# Mutations in a nanobody designed against a ComF family protein

The target is a ComF family protein from Oceanospirillaceae.

Target sequence: MICGRCLKKPPAFDNCSAAFAYRFPLDQLIPRIKYRDSPADLGWLAEAMALELRGTSLPDVLIPVPLAPARLRRRGYNQAELLAARLGRHFSIPLDRHSLTKPRDTRHQMALAGAERRRNLKDAFRWEGTSYRHIALVDDVMTTGTTVNVIAALLKKSGIERVDVWVLARTPEPGD

Starting nanobody, numbered sequentially: EVQLVESGGGLVQAGGSLRLSCVASGIILENRLNAWYRQPPGNERDWVATIYKDRTLYADSVKGRFTVSRDNAKNTLYLQMNSLEPEDTATYYCWDLRKQIWGQGTLVTVSS

A model of the two together, with the target as the first chain:
Amino acid sequence: MICGRCLKKPPAFDNCSAAFAYRFPLDQLIPRIKYRDSPADLGWLAEAMALELRGTSLPDVLIPVPLAPARLRRRGYNQAELLAARLGRHFSIPLDRHSLTKPRDTRHQMALAGAERRRNLKDAFRWEGTSYRHIALVDDVMTTGTTVNVIAALLKKSGIERVDVWVLARTPEPGD
Amino acid sequence: EVQLVESGGGLVQAGGSLRLSCVASGIILENRLNAWYRQPPGNERDWVATIYKDRTLYADSVKGRFTVSRDNAKNTLYLQMNSLEPEDTATYYCWDLRKQIWGQGTLVTVSS
């Protein structure tokens, strides 16, 4: 499955594995689990996700895509981190929840023009991790892949050899 | 082949009860995420309830009135519907996350 169709250039990440298409009826179910129930209920989707990821090339470490600080304070948890923790337990892969951070909220910069907006997104993430060979970024729902692509580029600049993306669901690409 | 077959729909008066069944073949329902959806006449399918292992979730409109359960020996998903209202009139579908398949649906009509 090829992710990153909306990108004008080949993506910086090496592979994207989506367990499910984010469309009816799953697009009703995921929000209800995420927003109405305890964080423990995301474990159900993580276990289903693990079954769909069987046979994929396993990374040295799982790294959840961080939330902006304001959103984390409001919600109280990071869905990507809960998914990554469960996947790490299933596949026996360590979790690094601290080396990749999002120190500022990029939503306040939506008025910026295109090139300035892309530059600000690139500056939104910071990597202070050790040298891994193979990382998988974990997120819950992916649309265009722009966020994970920016992170993957940052990681590649830091010397990481392979960056995969594992998502619970992604917006379907047109039938072509 | 994998199939989900719903049954148990029918006509019932407001305040009454029905139990819907969804028999699976080609898959084993134990430890799967399964859901009930419903489609009122002229409307879109809406989520009703979800079961995974021993955990259940319900739409607000049915909470306290509907109960989803599973009998692993019979490979059957159930929806117990109590205190039915005319607004519960719909075709009810079961769904399996892993195969992303639907049953054919069973019609429930609640008369006032």
């Amino acid at each position: 499955m090829i992710c990153g169709r909306c990108l004008k250039k080949p993506p910086a990440f090496d592979n994207c594995s989506a367990a499910f298409a984010y469309r009816f009826p799953l697009d009703q179910l995921i929000p209800r689990i995420k927003y109405r129930d305890s964080p423990a209920d995301l474990g159900w989707l993580a276990e289903a996700m693990a079954l769909e990821l069987r046979g994929t090339s396993l990374p040295d470490v799982l790294i959840p895509v961080p939330l902006a600080p304001a959103r984390l304070r409001r919600r109280g948890y990071n869905q990507a981190e809960l998914l990554a923790a469960r996947l790490g337990r299933h596949f026996s892969i360590p979790l690094d929840r601290h080396s990749l951070t999002k120190p500022r909220d990029t939503r306040h910069q939506m008025a910026l023009a295109g090139a300035e907006r892309r530059r600000n997104l690139k500056d939104a993430f910071r990597w202070e991790g050790t040298s891994y060979r193979h990382i998988a970024l974990v997120d819950d729902v992916m649309t265009t892949g722009t966020t994970v692509n920016v992170i993957a580029a940052l990681l590649k600049k830091s010397g990481i050899e392979r960056v995969d993306v594992w998502v619970l669901a992604r917006t379907p690409e047109p039938g072509d | 082949e994998v199939q989900l077959v719903e049954s148990g729909g029918g006509l019932v008066q407001a305040g009454g009860s029905l139990r819907l069944s969804c028999v699976a073949s080609g898959i084993i329902l134990e430890n799967r995420l399964n859901a009930w959806y419903r489609q009122p006449p002229g409307n879109e399918r809406d989520w009703v309830a979800t079961i995974y292992k021993d955990r259940t979730l319900y739409a607000d409109s049915v909470k306290g009135r509907f109960t989803v359960s599973r009998d692993n020996a019979k490979n059957t998903l159930y929806l117990q519907m109590n205190s039915l209202e005319p607004e519960d009139t719909a075709t009810y579908y079961c769904w399996d996350l892993r195969k992303q398949i639907w049953g054919q649906g069973t019609l429930v009509t609640v008369s006032s």

All structures here are predictions, and every change in binding is computed from them rather than measured.

## Y to I at position 52 and R to L at position 98

Changing Y to I at position 52 in CDR2 and R to L at position 98 in CDR3 is predicted to be advantageous. Binder Y52 contacts target W44 and hydrogen bonds to E47, whereas I52 lies against target I33, D41 and W44. At position 98, contact with target L51 and a salt bridge to E52 give way to packing against W44 and A48, and a positive charge near target R54 disappears.

Binder K53 also loses its salt bridge to target E47. Nonpolar packing may outweigh these losses, but neither mutation can be credited alone. This design becomes the template, the basis for further mutations.

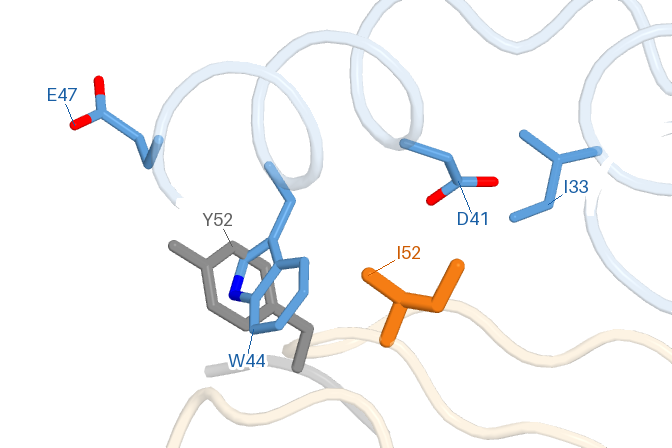
Y to I at position 52, with the old side chain gray, the new one orange and target I33, D41, W44 and E47 blue. These views use one predicted model apiece and draw its polar contacts as dashes; the text counts only contacts that most of the models share.

## L to F at position 33

With L to F at position 33 in CDR1, the design scores below the template. The leucine contacts target L29 and W44, while the phenylalanine meets L45 instead. Hydrogen bonds to target W44 and Q28 disappear elsewhere, suggesting that the ring shifts the binder.

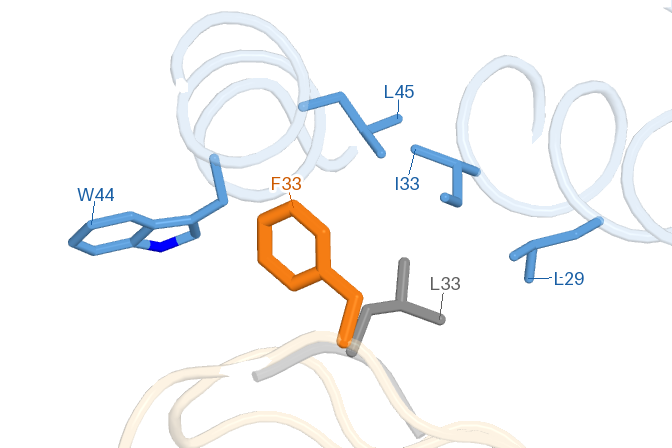
L to F at position 33, with target L29, I33, W44 and L45.

## L to S at position 33

L to S at position 33 is predicted to be highly damaging. The complex cannot be modelled reliably, but serine is plausibly too small and polar to replace leucine against target L29 and W44.

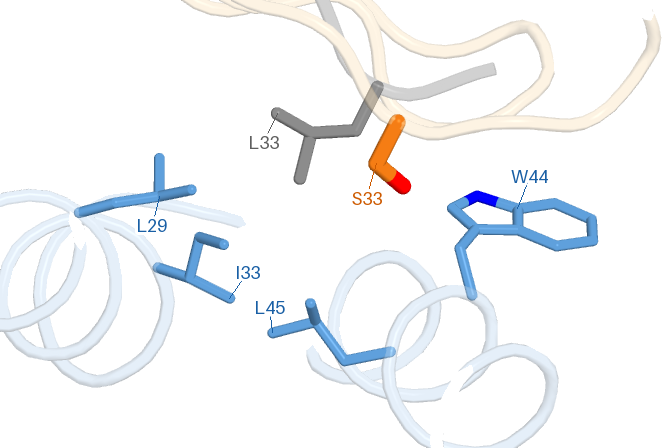
L to S at position 33, with target L29, I33, W44 and L45.

## R to K at position 55

The design with R to K at position 55 in CDR2 is predicted to bind much more weakly. Arginine only grazes target S38, A40 and D41, and lysine only S38. Binder D46 loses a hydrogen bond to target Q28, but the contacts hardly explain so large a drop.

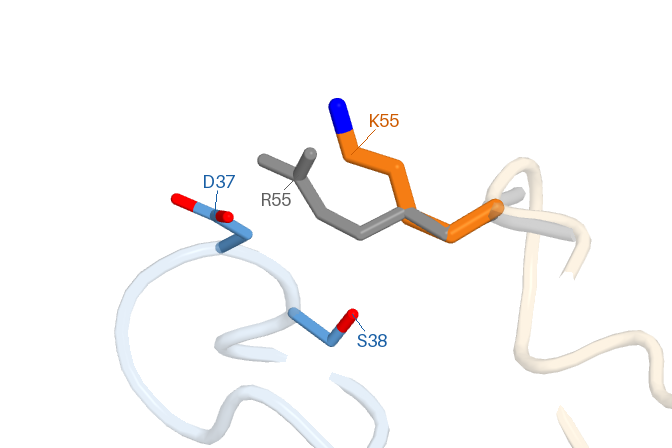
R to K at position 55 near target D37 and S38, with the old binder overlaid on the new pose.

## T to S at position 50

T to S at position 50 in CDR2 is predicted to be damaging. Threonine rests against target L29, which serine scarcely reaches, and binder W95 loses contact with target L26. The threonine methyl group probably helps fill this hydrophobic patch.

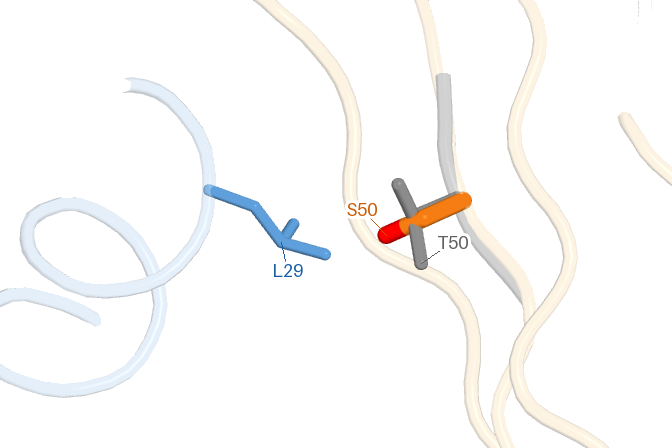
T to S at position 50, beside target L29.

## Q to V at position 100

Mutating Q to V at position 100 in CDR3 puts the design far below the template. The glutamine makes only marginal contact with target F20, and the valine design has no dependable binding geometry, so the cause is unclear.

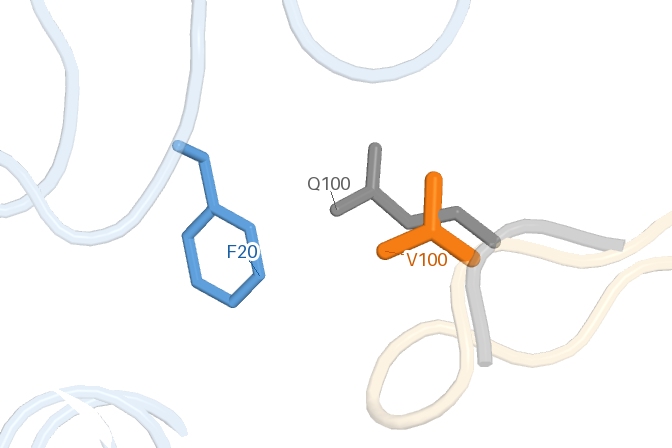
Q to V at position 100, beside target F20.

## R to S at position 55

With R to S at position 55, the nanobody is predicted to bind more tightly. Arginine's glancing contacts with target S38, A40 and D41 are replaced by a hydrogen bond to D41. A short hydroxyl side chain seems to meet this carboxylate more readily than the long arginine or lysine. The design becomes the template.

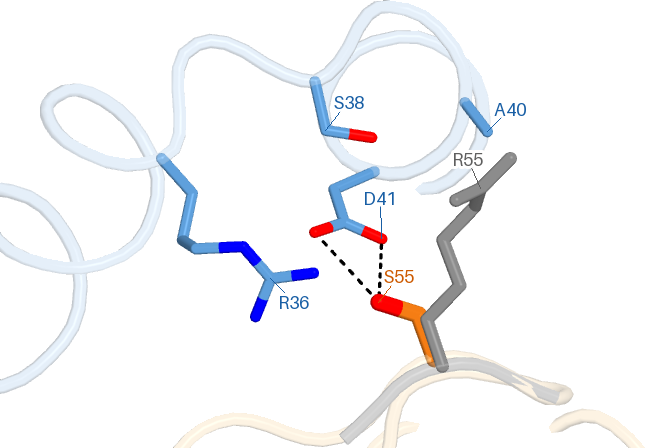
R to S at position 55, with target R36, S38, A40 and D41.

## R to D at position 32

R to D at position 32 in CDR1 scores far below the template. Both side chains merely brush target W44. Binder K53 gains contact with that tryptophan, while binder L98 loses target A48. A negative charge may be unwelcome near target E47, although the contacts do not establish this.

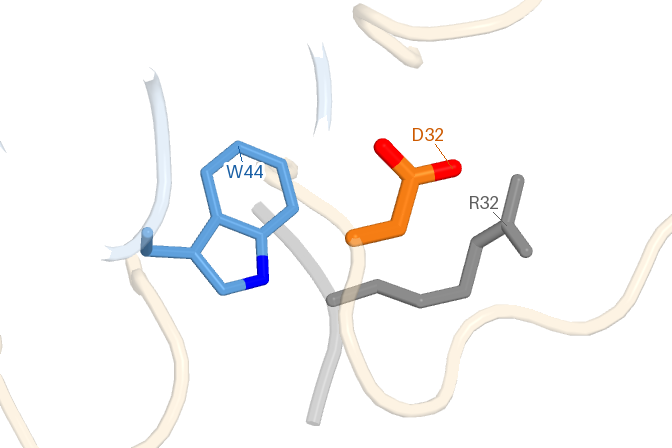
R to D at position 32, beside target W44.

## L to W at position 57

Much weaker binding is predicted for L to W at position 57 in CDR2. Both residues contact target I33 and R36, but binder L98 separates from target W44. The bulky indole may disturb the fit elsewhere, since the local contacts offer no explanation.

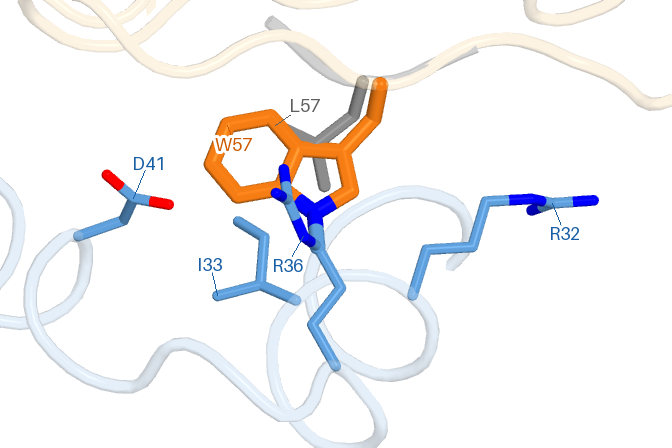
L to W at position 57, with target R32, I33, R36 and D41.

## L to F at position 57

L to F at position 57 is predicted to be severely damaging. No trustworthy structure emerges, so it is unknown whether the ring preserves leucine's contacts with target I33 and R36.

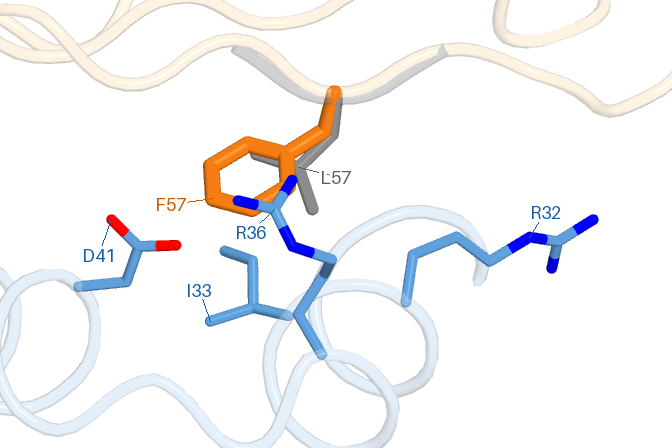
L to F at position 57, overlaid on the template's pose, with target R32, I33, R36 and D41.

## L to N at position 57

L to N at position 57 is predicted to be tolerated. Asparagine gives up target I33 and R36 and only skims D41, while binder L33 loses target L29 and W44. In possible compensation, binder Y37 hydrogen bonds to target Q28, and binder K53 and W95 reach target W44 and L29, respectively. The template keeps leucine.

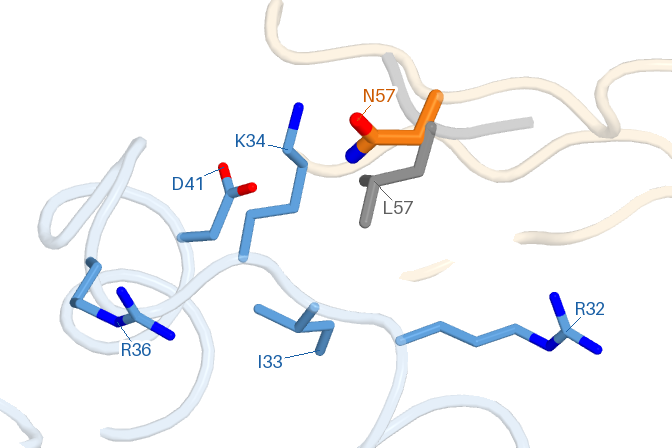
L to N at position 57, with target R32, I33, K34, R36 and D41.

## R to I at position 32

The design carrying R to I at position 32 scores above the template. Where arginine hardly reaches target W44, isoleucine sits against W44, E47 and A48, suggesting that this helix face suits a branched, nonpolar side chain.

Binder E30 gains contact with target L51, binder K53 meets target W44, and binder Y37 hydrogen bonds to target Q28. In exchange, binder N31 loses its backbone hydrogen bond to target W44, and binder L33 leaves target L29 and W44. The mutation joins the template.

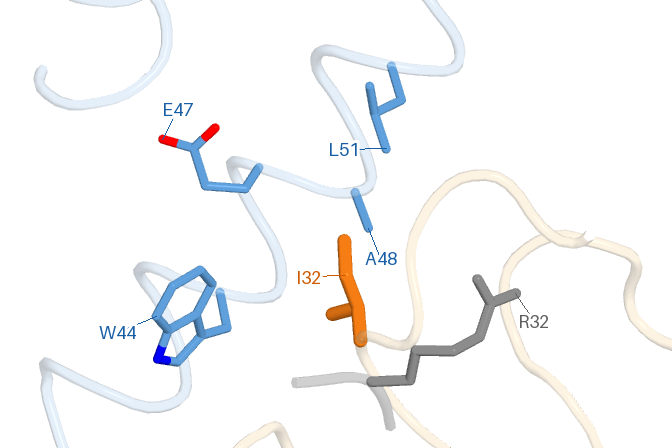
R to I at position 32, with target W44, E47, A48 and L51.

## L to Y at position 57

L to Y at position 57 scores about level with the template. Tyrosine retains leucine's contact with target R36 and adds packing and a hydrogen bond to D41. Binder S55 loses its own bond to that aspartate, so the changes may cancel. Leucine stays.

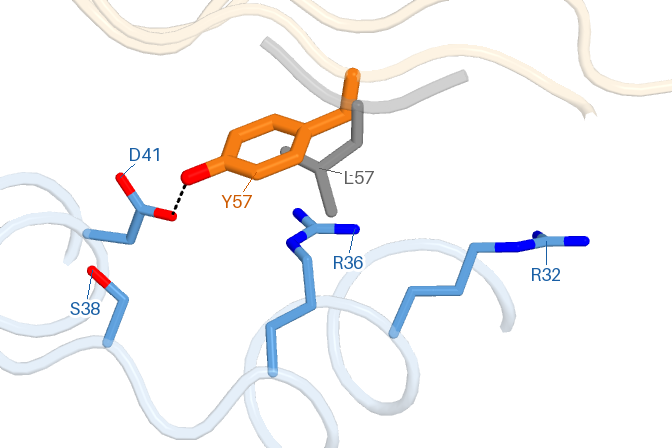
L to Y at position 57, with target R32, R36, S38 and D41.

## L to I at position 29

Changing L to I at position 29 in CDR1 leaves predicted binding essentially unchanged. Leucine lightly touches target R54, and isoleucine L51 and R54, so the position appears peripheral. The mutation is not carried forward.

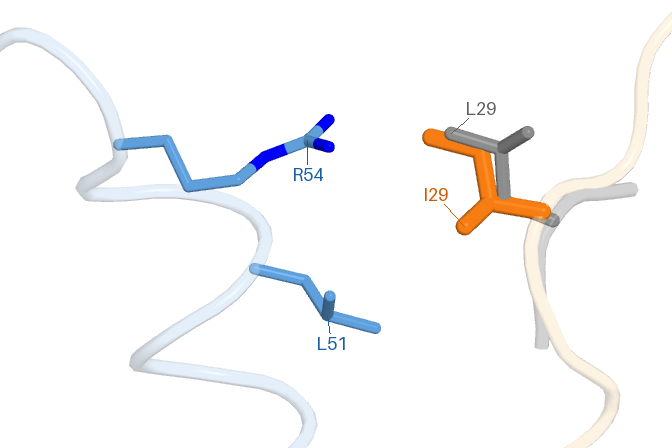
L to I at position 29, near target L51 and R54.

## W to I at position 95 and L to F at position 97

Together, W to I at position 95 and L to F at position 97 in CDR3 are predicted to be strongly damaging. Binder W95 spans target P25, L26 and L29, whereas isoleucine reaches only P25. Binder F97 keeps target F20 and L26 and adds P25 and L29.

Among other rearrangements, binder Y37 switches its hydrogen bond from target Q28 to the P25 backbone, and binder I52 loses target W44. The phenylalanine may substitute poorly for the missing indole, but the mutations' effects cannot be separated.

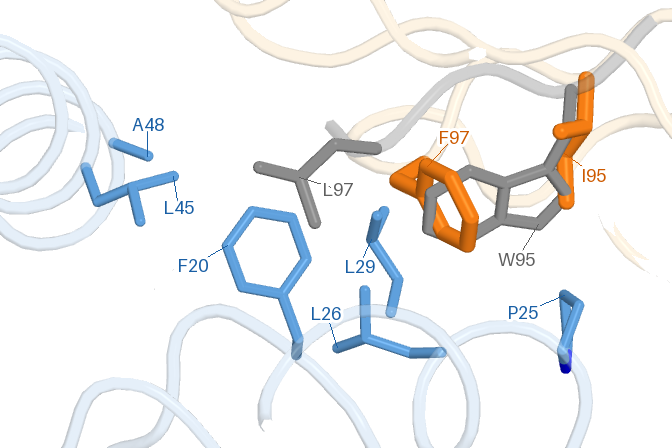
W to I at position 95 and L to F at position 97, with target F20, P25, L26, L29, L45 and A48.

## K to W at position 53

With K to W at position 53 in CDR2, the design is predicted to bind more weakly. Either residue contacts target W44, but binder I32 now loses target E47, and binder L98 loses target A48. The larger side chain appears to cost packing elsewhere without finding a new partner.

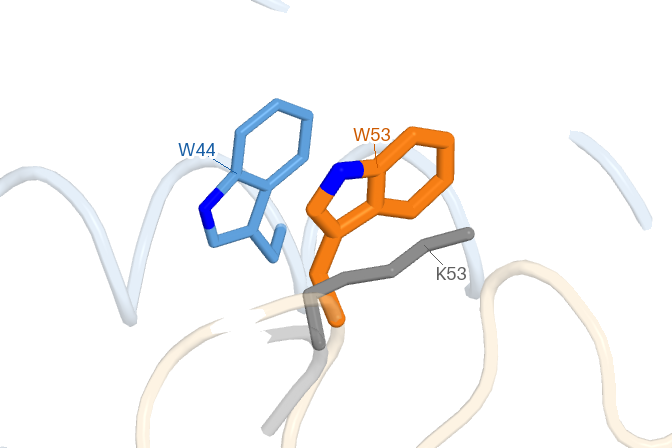
K to W at position 53, beside target W44.

## I to K at position 52

I to K at position 52 scores far below the template. Lysine forms a salt bridge with target D41 but gives up isoleucine's contacts with I33 and W44. CDR1 also loses its packing against target E47, A48 and L51. The charge pair apparently cannot repay the lost nonpolar contact.

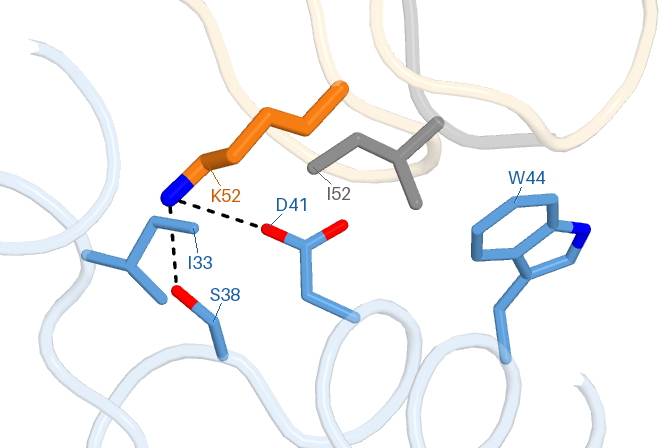
I to K at position 52, with target I33, S38, D41 and W44.

## I to P at position 52

I to P at position 52 is predicted to be damaging. Proline keeps target I33 and D41 but misses W44. Elsewhere, contacts form with target L29, I33 and L45, while others with E47, A48 and L51 break. As with lysine, losing target W44 may contribute.

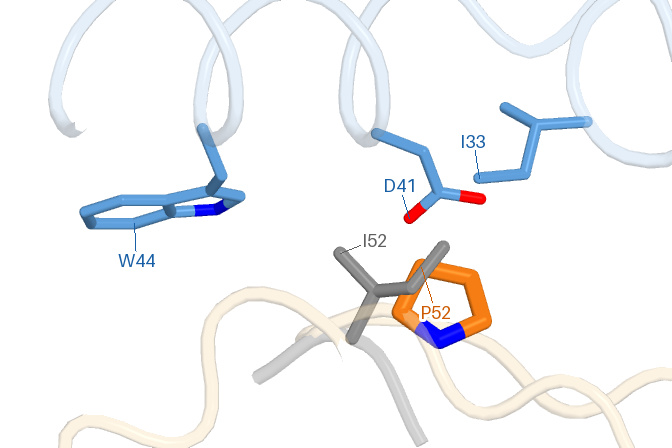
I to P at position 52, with target I33, D41 and W44.

## The final design and what the target favors

The best design combines R to I at position 32, Y to I at position 52, R to S at position 55 and R to L at position 98. It scores far above the starting nanobody, and its interface is predicted with confidence.

Final sequence: EVQLVESGGGLVQAGGSLRLSCVASGIILENILNAWYRQPPGNERDWVATIIKDSTLYADSVKGRFTVSRDNAKNTLYLQMNSLEPEDTATYYCWDLLKQIWGQGTLVTVSS

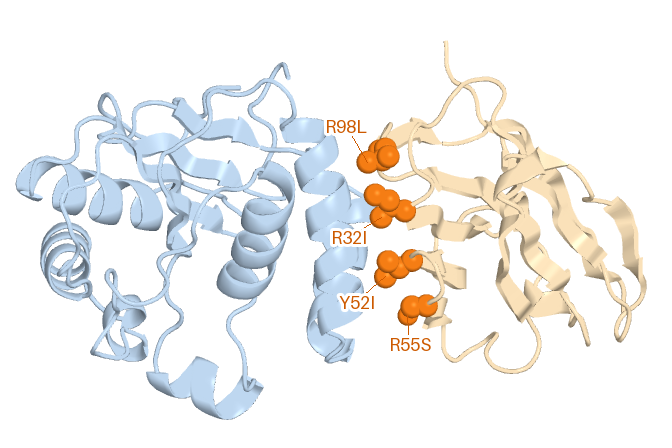
The final complex, with the target pale blue, the binder pale orange and the mutated side chains as orange spheres.

The predictions favor a largely hydrophobic interface. Aromatic binder residues Y37, W47, W95 and W102, together with L97, cover target F20, F24, P25, L26 and L29. Aliphatic side chains suit binder positions 32, 52 and 98, around target I33, W44 and A48, although the mutation at 98 is never tested alone. A short hydroxyl side chain at position 55 is favored for bonding to target D41, while binder Y37 and Q100 hydrogen bond to target Q28 and the A21 backbone, respectively.

The predictions also favor keeping binder L33, T50, K53, Q100 and the pair W95 and L97 over the replacements tried. Position 57 tolerates N or Y alongside S55 but fares badly with F or W alongside R55, so ring size alone is no guide. The changes to avoid are a charged residue at position 32, 52 or 55, and any that sacrifice the packing of position 52 against target W44, even for a new salt bridge.